Interviewer: What surface of the target does the binder cover?

Designer: Mainly one helix and the loop leading into it, on a DUF3489 domain-containing protein from Sphingomonadales. This patch mixes aromatic rings, very small residues and positive charges. Every structure here is a prediction, and every outcome comes from scoring its interface computationally, with nothing measured.

Interviewer: The target sequence is: MTKETAAKKMPAKAGADIKKSGAFEQLLTRENGASLDELATATGWQPHSCRAFLTGLRKKGWAIERKKREDGTTIWTGSAPAAAGQA

The starting minibinder, 80 residues long, is: SKLYNLENIYIFIYNLGGDREVFEMAERLSHGGNVMARNFYRIKELMERKLKARLAAGDKEAAESLEVVLMTKAEVAANI

The two are predicted to dock like this:
């Protein structure tokens, strides 16, 4: 029975908190972007999940770039595609 | 931390194209809403096999997901 409960444990998109995914995307769209640590702090997600979420955004058509700040910190910046959201 | 929250693992699995089998494995391996590093490594092994099969079948979109699985698998292995 428990093995068959996949219907209740299906893709937990509802579990991807709208507030957290919104905060993630908001940080990416800043000119200064966000480091992996900043993304993890803003969402409460662990780094593995942040890396995965970036991949998911790229699959949705986001333009995501990896850069470095002056202090050498790796950051990501992103722009939502017009089709992925409203404007 | 050597524990991985189940919610975070679901985000990982979903965004990298995991299927029902992978989600069910993660749930079975969880205890109190968390998964031990060695068990997360096993989850990544299952994802790796599935993504490699998709790539071999011509699904080029699996390549980026596979890269993330492999990189993070190596990181988790250091925590076992």
């Amino acid at each position: 029975m428990t093995k068959e409960t996949a219907a209740k444990k299906m893709p937990a998109k509802a579990g991807a908190d709208i507030k957290k995914s919104g905060a993630f995307e908001q940080l990416l769209t800043r000119e200064n972007g966000a480091s992996l640590d900043e993304l993890a702090t803003a969402t409460g997600w662990q780094p593995h999940s942040c890396r995965a979420f970036l991949t998911g955004l790229r699959k949705k058509g986001w333009a995501i770039e990896r850069k470095k700040r002056e202090d050498g910190t790796t950051i990501w910046t992103g722009s939502a595609p017009a089709a992925a959201g409203q404007a | 931390s050597k524990l991985y929250n189940l919610e975070n693992i679901y985000i990982f699995i979903y965004n990298l194209g995991g299927d029902r089998e992978v989600f069910e494995m993660a749930e079975r391996l969880s205890h109190g809403g968390n998964v031990m590093a060695r068990n997360f490594y096993r989850i990544k092994e299952l994802m790796e096999r599935k993504l490699k099969a998709r790539l071999a079948a011509g699904d080029k979109e699996a390549a980026e997901s596979l890269e993330v699985v492999l990189m993070t698998k190596a990181e988790v292995a250091a925590n076992i």

How do they meet?

Designer: The binder's first helix lays Asn8, Ile11, Phe12, Asn15 and Leu16 along the target from Trp45 to Gly56. Its fourth helix reaches target His48, Arg51, Thr55, Arg58 and Lys59.

Interviewer: What happens with binder Ile11 to Tyr and Glu27 to Asp?

Designer: Predicted binding is much weaker. Ile11 rests against target Trp45 and Ser49, while Glu27, in the binder's second helix, has no consistent partner. The mutant cannot be placed reliably on the target. A bulky ring may crowd position 11, but the pair doesn't separate the causes.

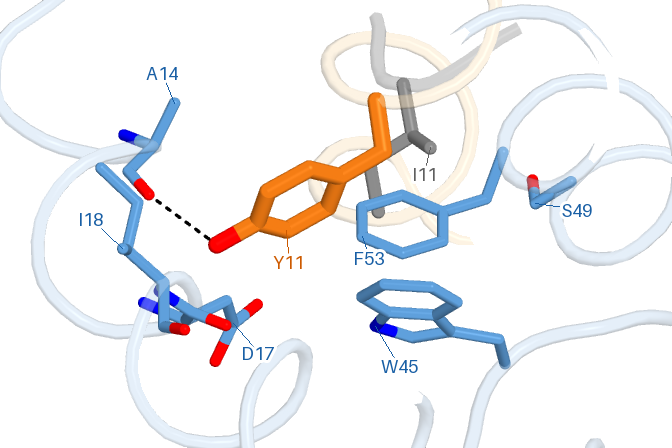
Binder Ile11 to Tyr near target Trp45, Ser49 and Phe53, with the old side chain gray, the new one orange and target residues blue. Dashes in these pictures mark polar contacts in a single prediction; a bond that most other predictions lack is treated as absent in the text.

Interviewer: And Ile11 to Ala with Thr72 to Tyr?

Designer: That is also predicted to be severely damaging, and no dependable binding arrangement emerges. Alanine may cover too little of target Trp45 and Ser49, or tyrosine may not fit where Thr72, in the fourth helix, meets target His48.

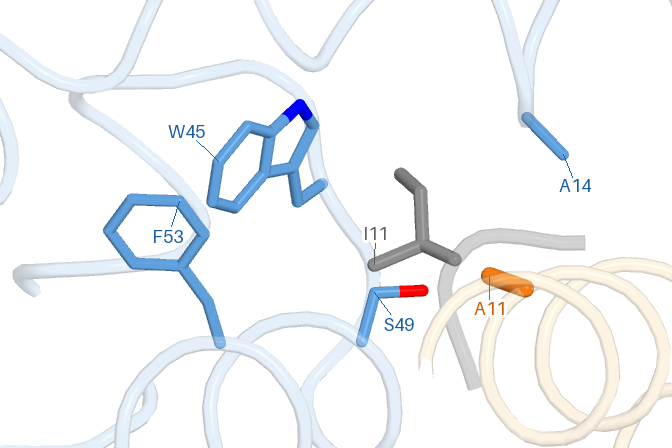
Binder Ile11 to Ala, with target Trp45, Ser49 and Phe53.

Interviewer: What about Glu7 to Leu and Met71 to Phe?

Designer: Predicted binding is far weaker. First-helix Glu7 grazes target Lys20, and fourth-helix Met71 lies against target Arg51. The mutant's placement is uncertain, so I can only infer that losing a charge or replacing a flexible chain with a rigid ring suits these basic neighbours poorly.

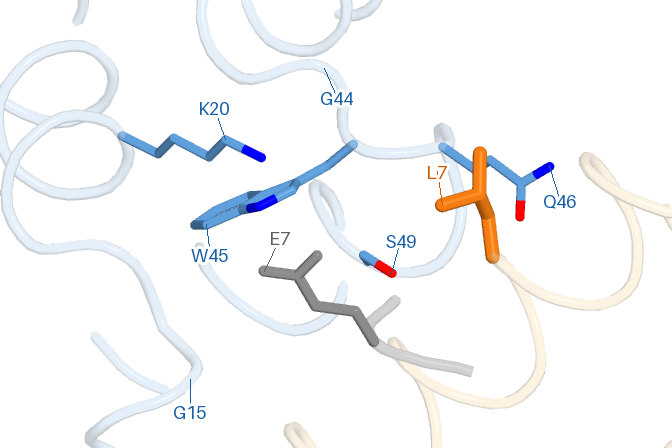
Binder Glu7 to Leu, overlaid on the earlier pose, with target Lys20, Trp45 and Gln46.

Interviewer: How do Phe23 to Trp and Glu27 to Arg fare?

Designer: They are predicted to be tolerated, with no real gain. Neither second-helix position holds a steady contact beforehand. Afterwards, Trp23 only brushes target Ala6 and Arg27 finds no partner, which probably explains the indifference. The starting design remains the running best.

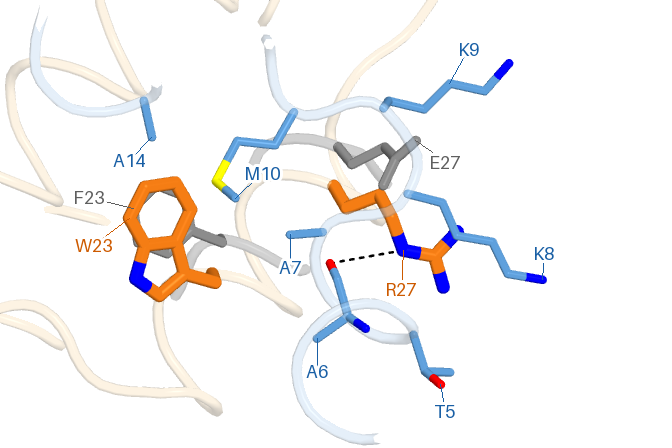
Binder Phe23 to Trp and Glu27 to Arg, with target Ala6, Lys9 and Met10.

Interviewer: And Leu16 to Phe with Glu27 to Asp?

Designer: This mutant is predicted to be highly damaging. Leu16 fits against target Ala52 and Thr55, and after the edits there is no trustworthy pose. Phenylalanine may be too broad there. Position 27 lacks a steady contact, but I can't exclude an effect of aspartate, which tends to destabilize helices.

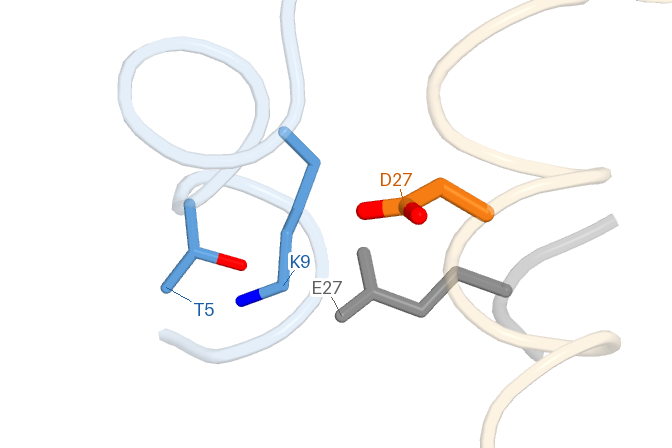
Binder Glu27 to Asp, overlaid on the earlier pose, with target Thr5 and Lys9.

Interviewer: What do Asn8 to Asp and Ile11 to Val do?

Designer: Predicted binding is stronger, and both edits enter the running best. Like asparagine, Asp8 hydrogen-bonds to target Ser49 and the backbone of Gln46. It gives up contact with target Trp45 but adds a hydrogen bond to His48. A carboxylate plausibly suits these donors near the start of the target helix. The smaller Val11 still touches target Trp45 and Ser49. Either edit could supply the gain.

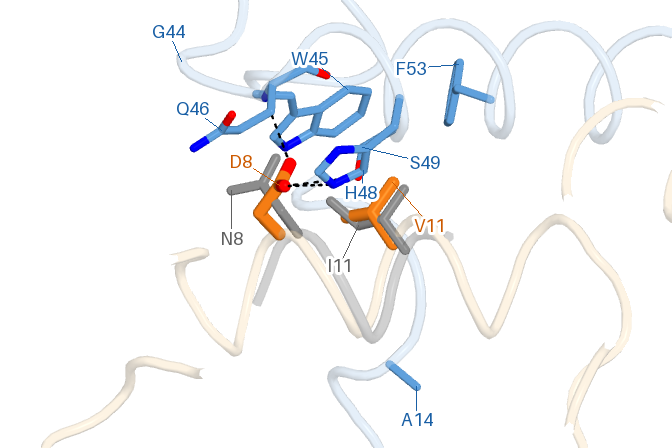
Binder Asn8 to Asp and Ile11 to Val, with target Trp45, Gln46, His48 and Ser49.

Interviewer: From there, what about Asp8 to Gly?

Designer: It is predicted to be advantageous, and becomes the running best. Position 8 keeps only its backbone hydrogen bond to target Ser49, but the binder shifts. Its Asn5 now hydrogen-bonds to the backbone of target Gly44, and its Glu7 settles against target Lys20 and Trp45. Removing the side chain seems to permit a different fit that repays the lost bonds.

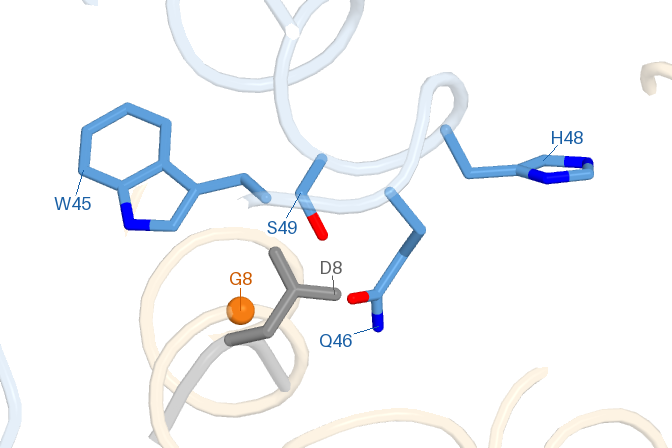
Binder Asp8 to Gly, with target Gln46, His48 and Ser49.

Interviewer: And Val11 to Ile?

Designer: Predicted binding is weaker, so valine stays. In the shifted pose, Val11 nestles among target Ala16, Trp45, Ser49 and Phe53. Isoleucine reaches only Trp45 and Ser49, and the contacts just gained by binder Asn5 and Glu7 disappear. One extra carbon appears to obstruct this fit.

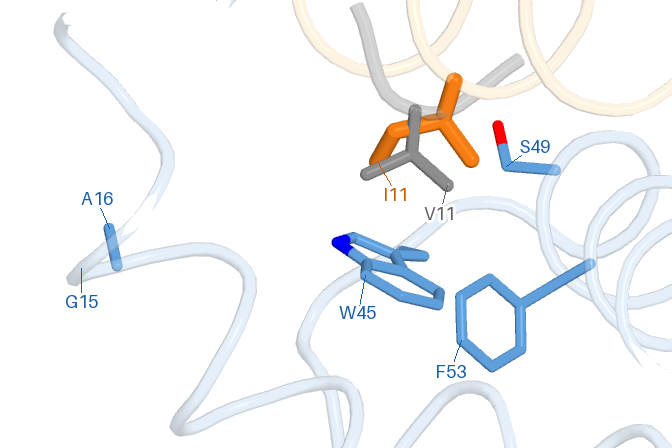
Binder Val11 to Ile, with target Ala16, Trp45, Ser49 and Phe53.

Interviewer: What comes of Phe12 to Tyr with Asn15 to Trp?

Designer: The pair is predicted to be very damaging. In the running best, Phe12 lies over target His48, Ser49 and Ala52, and Asn15 over target Ala52, Phe53 and Gly56. Small target residues let helices approach closely, so added bulk may force them apart. The mutant has no reliable pose to confirm that.

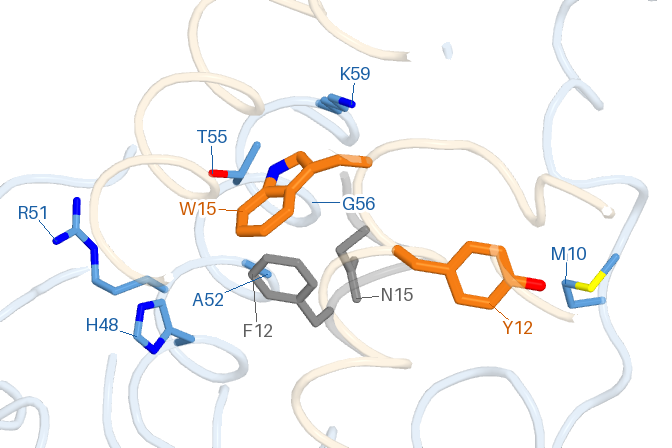
Binder Phe12 to Tyr and Asn15 to Trp, overlaid on the earlier pose, with target His48, Ala52 and Gly56.

Interviewer: And Val68 to Leu with Val76 to Gly?

Designer: Much weaker predicted binding, with the binder's position unresolved. Beforehand, Val68 skims target Arg51, Ala52 and Thr55, while Val76 leans on target Pro47 and His48. Glycine removes that side chain and may loosen the fourth helix, though crowding by leucine could also contribute.

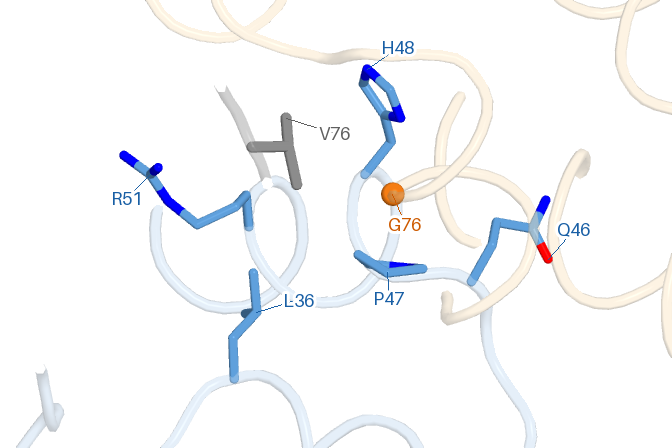
Binder Val76 to Gly, overlaid on the earlier pose, with target Pro47 and His48.

Interviewer: What about Gly8 to Asp with Lys44 to Ile?

Designer: Predicted binding is stronger, making this the running best. The pose moves again, and Asp8 recovers its hydrogen bonds to target His48, Ser49 and the Gln46 backbone. Binder Tyr4, Asn5 and Glu7 release target Gln46, Gly44 and Lys20, respectively. In the third helix, Lys44 just reaches target His48, whereas Ile44 has no lasting contact.

Only Ile44 distinguishes this mutant from the earlier Asp8 and Val11 design, so it appears to help in that setting. Its contacts don't explain why.

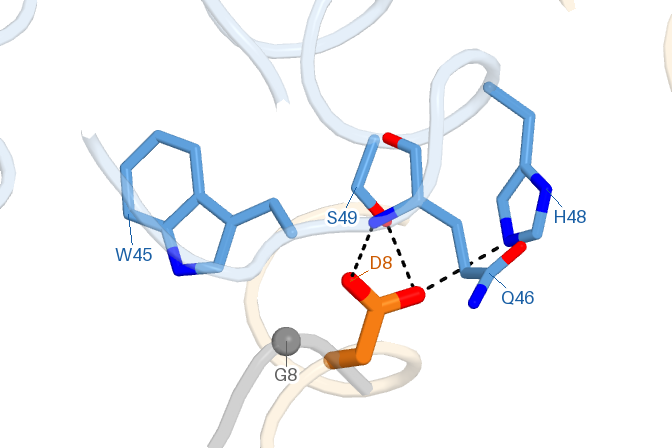
Binder Gly8 to Asp, with target Gln46, His48 and Ser49.

Interviewer: How do Tyr14 to Trp and Leu16 to Phe fare?

Designer: They are predicted to be severely damaging. First-helix Tyr14 has only a glancing contact with target Met10, while Leu16 sits against target Ala52 and Thr55. No convincing complex emerges. Both mutants containing Phe16 lose their pose, which casts suspicion on it without isolating it.

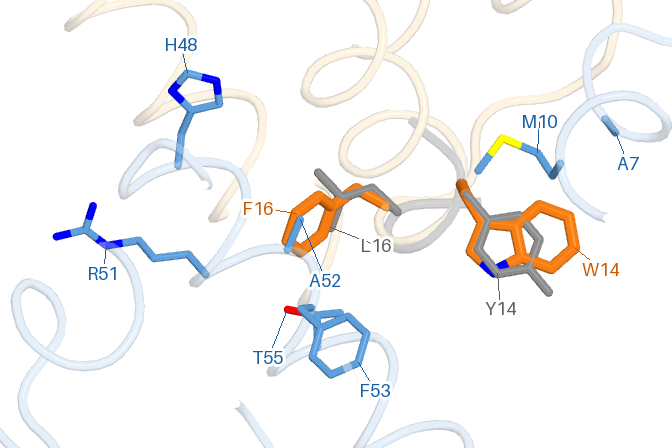
Binder Tyr14 to Trp and Leu16 to Phe, overlaid on the earlier pose, with target Met10, Ala52 and Thr55.

Interviewer: And Glu27 to Tyr alone?

Designer: Predicted binding is essentially unchanged. Neither side chain engages the target steadily, so trading a charge for a ring seems to matter little here. The edit isn't kept.

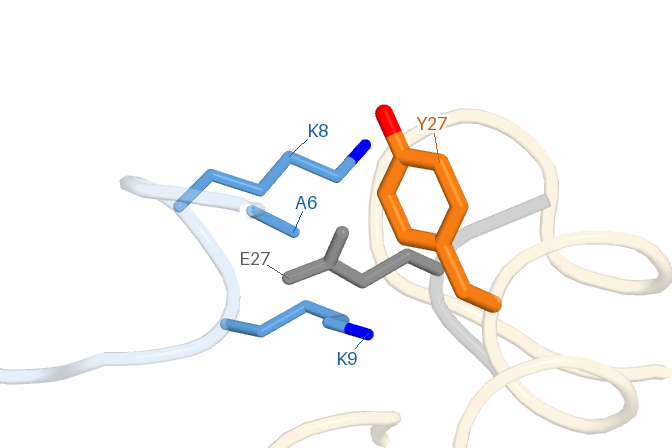
Binder Glu27 to Tyr, with target Ala6, Lys8 and Lys9.

Interviewer: What about Arg20 to Lys with Phe23 to Val?

Designer: The pair is predicted to be tolerated, and the running best stands. The shorter side chains lose Arg20's faint contact with target Lys3 and Thr5, and Phe23's packing against target Met10. These second-helix contacts appear dispensable.

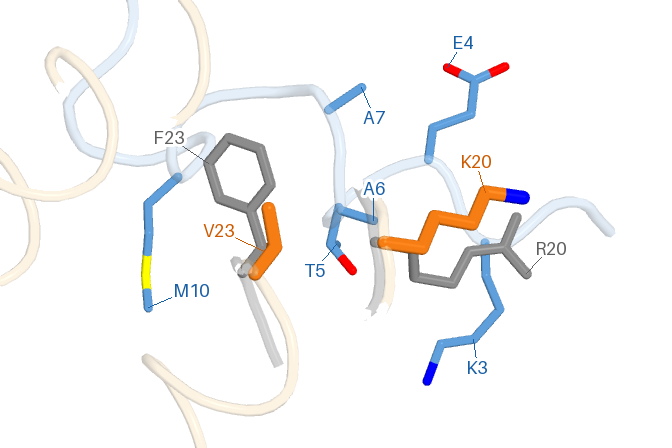
Binder Arg20 to Lys and Phe23 to Val, with target Lys3, Thr5 and Met10.

Interviewer: And Glu7 to Tyr with Tyr10 to Glu?

Designer: Predicted binding is far weaker. Tyr7 keeps glutamate's contact with target Lys13 and adds packing and a hydrogen bond to target Asp17. Binder Glu64 also gains packing against target Arg58, while first-helix position 10 has no steady partner either way. These contacts don't account for the loss, and they show that added contacts need not improve a design.

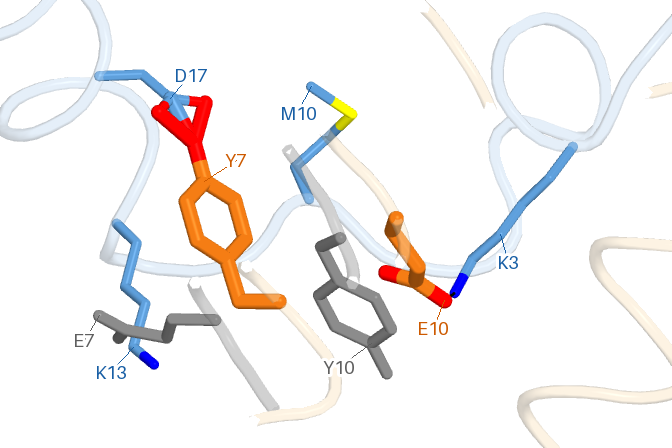
Binder Glu7 to Tyr and Tyr10 to Glu, with target Lys13 and Asp17.

Interviewer: What does Glu27 to Gln do?

Designer: It leaves predicted binding about level. Glutamine, like glutamate, has no regular target partner. Binder Tyr14 and Phe23 pick up contacts with target Ala14 without evident benefit, and Glu27 stays.

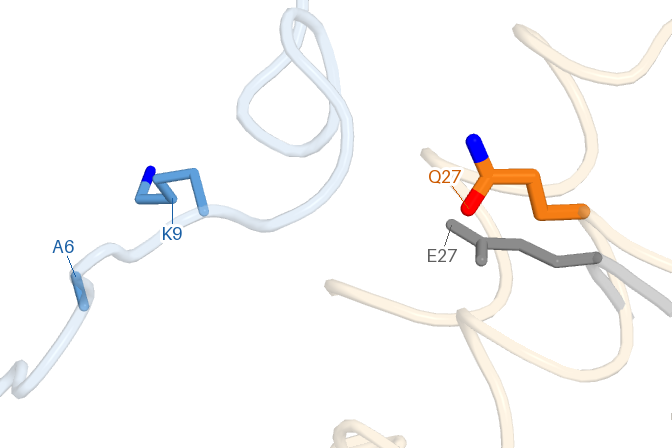
Binder Glu27 to Gln, with target Ala6 and Lys9.

Interviewer: And Phe40 to Trp?

Designer: It is predicted to be tolerated, but isn't carried forward. Third-helix Phe40 rests on target His48, which tryptophan only grazes. Binder Tyr4 and Phe12 gain contacts with target Gln46 and Ala52, respectively, while Asp8 loses its hydrogen bond to target His48 and Val11 its contact with target Ser49. The changes may cancel.

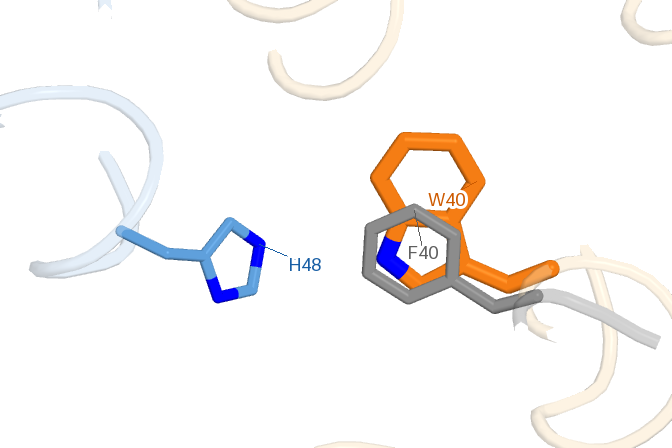
Binder Phe40 to Trp, with target His48.

Interviewer: What about Glu64 to Asp?

Designer: Predicted binding is much the same, so the running best holds. Fourth-helix Glu64 lies against target Thr55 and forms a salt bridge with Arg58. The shorter aspartate loses the bridge and scarcely reaches Thr55, suggesting that this charge pair contributes little.

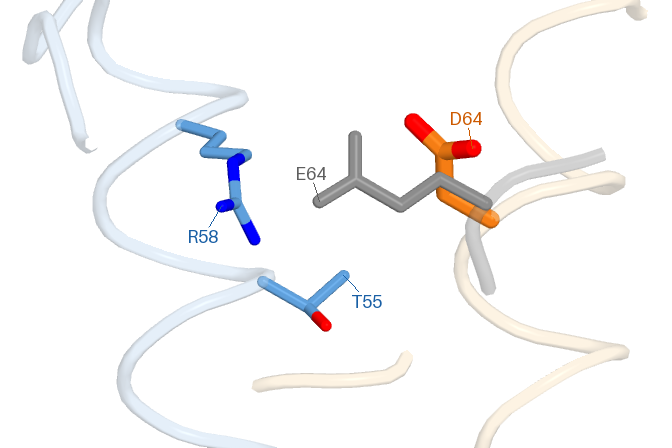
Binder Glu64 to Asp, with target Thr55 and Arg58.

Interviewer: Which design is best overall?

Designer: The one carrying Asn8 to Asp, Ile11 to Val and Lys44 to Ile. Its predicted binding is far stronger than the starting design's, and its interface is modelled with confidence.

Its sequence is: SKLYNLEDIYVFIYNLGGDREVFEMAERLSHGGNVMARNFYRIIELMERKLKARLAAGDKEAAESLEVVLMTKAEVAANI

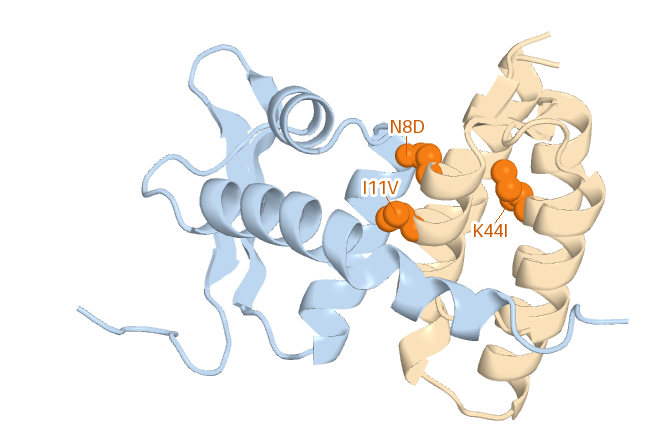
The whole final complex, with the target pale blue, the binder pale orange and side chains that differ from the start as orange spheres.

Interviewer: So what does this target want from a binder?

Designer: The predictions favor a close-fitting first helix along target Trp45 to Gly56. At binder position 8, aspartate supplies hydrogen bonds to target Gln46, His48 and Ser49, although glycine also does well in a shifted pose. Position 11 suits a compact hydrophobic side chain, with valine ahead of isoleucine at least alongside Gly8. Isoleucine is favored at 44 alongside Asp8, for reasons that remain unclear.

They also favor keeping binder Phe12, Asn15 and Leu16 against the target helix, and preserving the fourth helix, where Val68 and Met71 meet target Arg51, Glu75 forms a salt bridge with it, and Thr72 touches target His48. Binder positions 20, 23, 27, 40 and 64 accept some substitutions without predicted gain.

The predictions argue against added bulk on the central face, glycine at 76, and the combination of Tyr7 with Glu10. Those warnings come mostly from paired edits, so they apply more firmly to the combinations than to any single residue.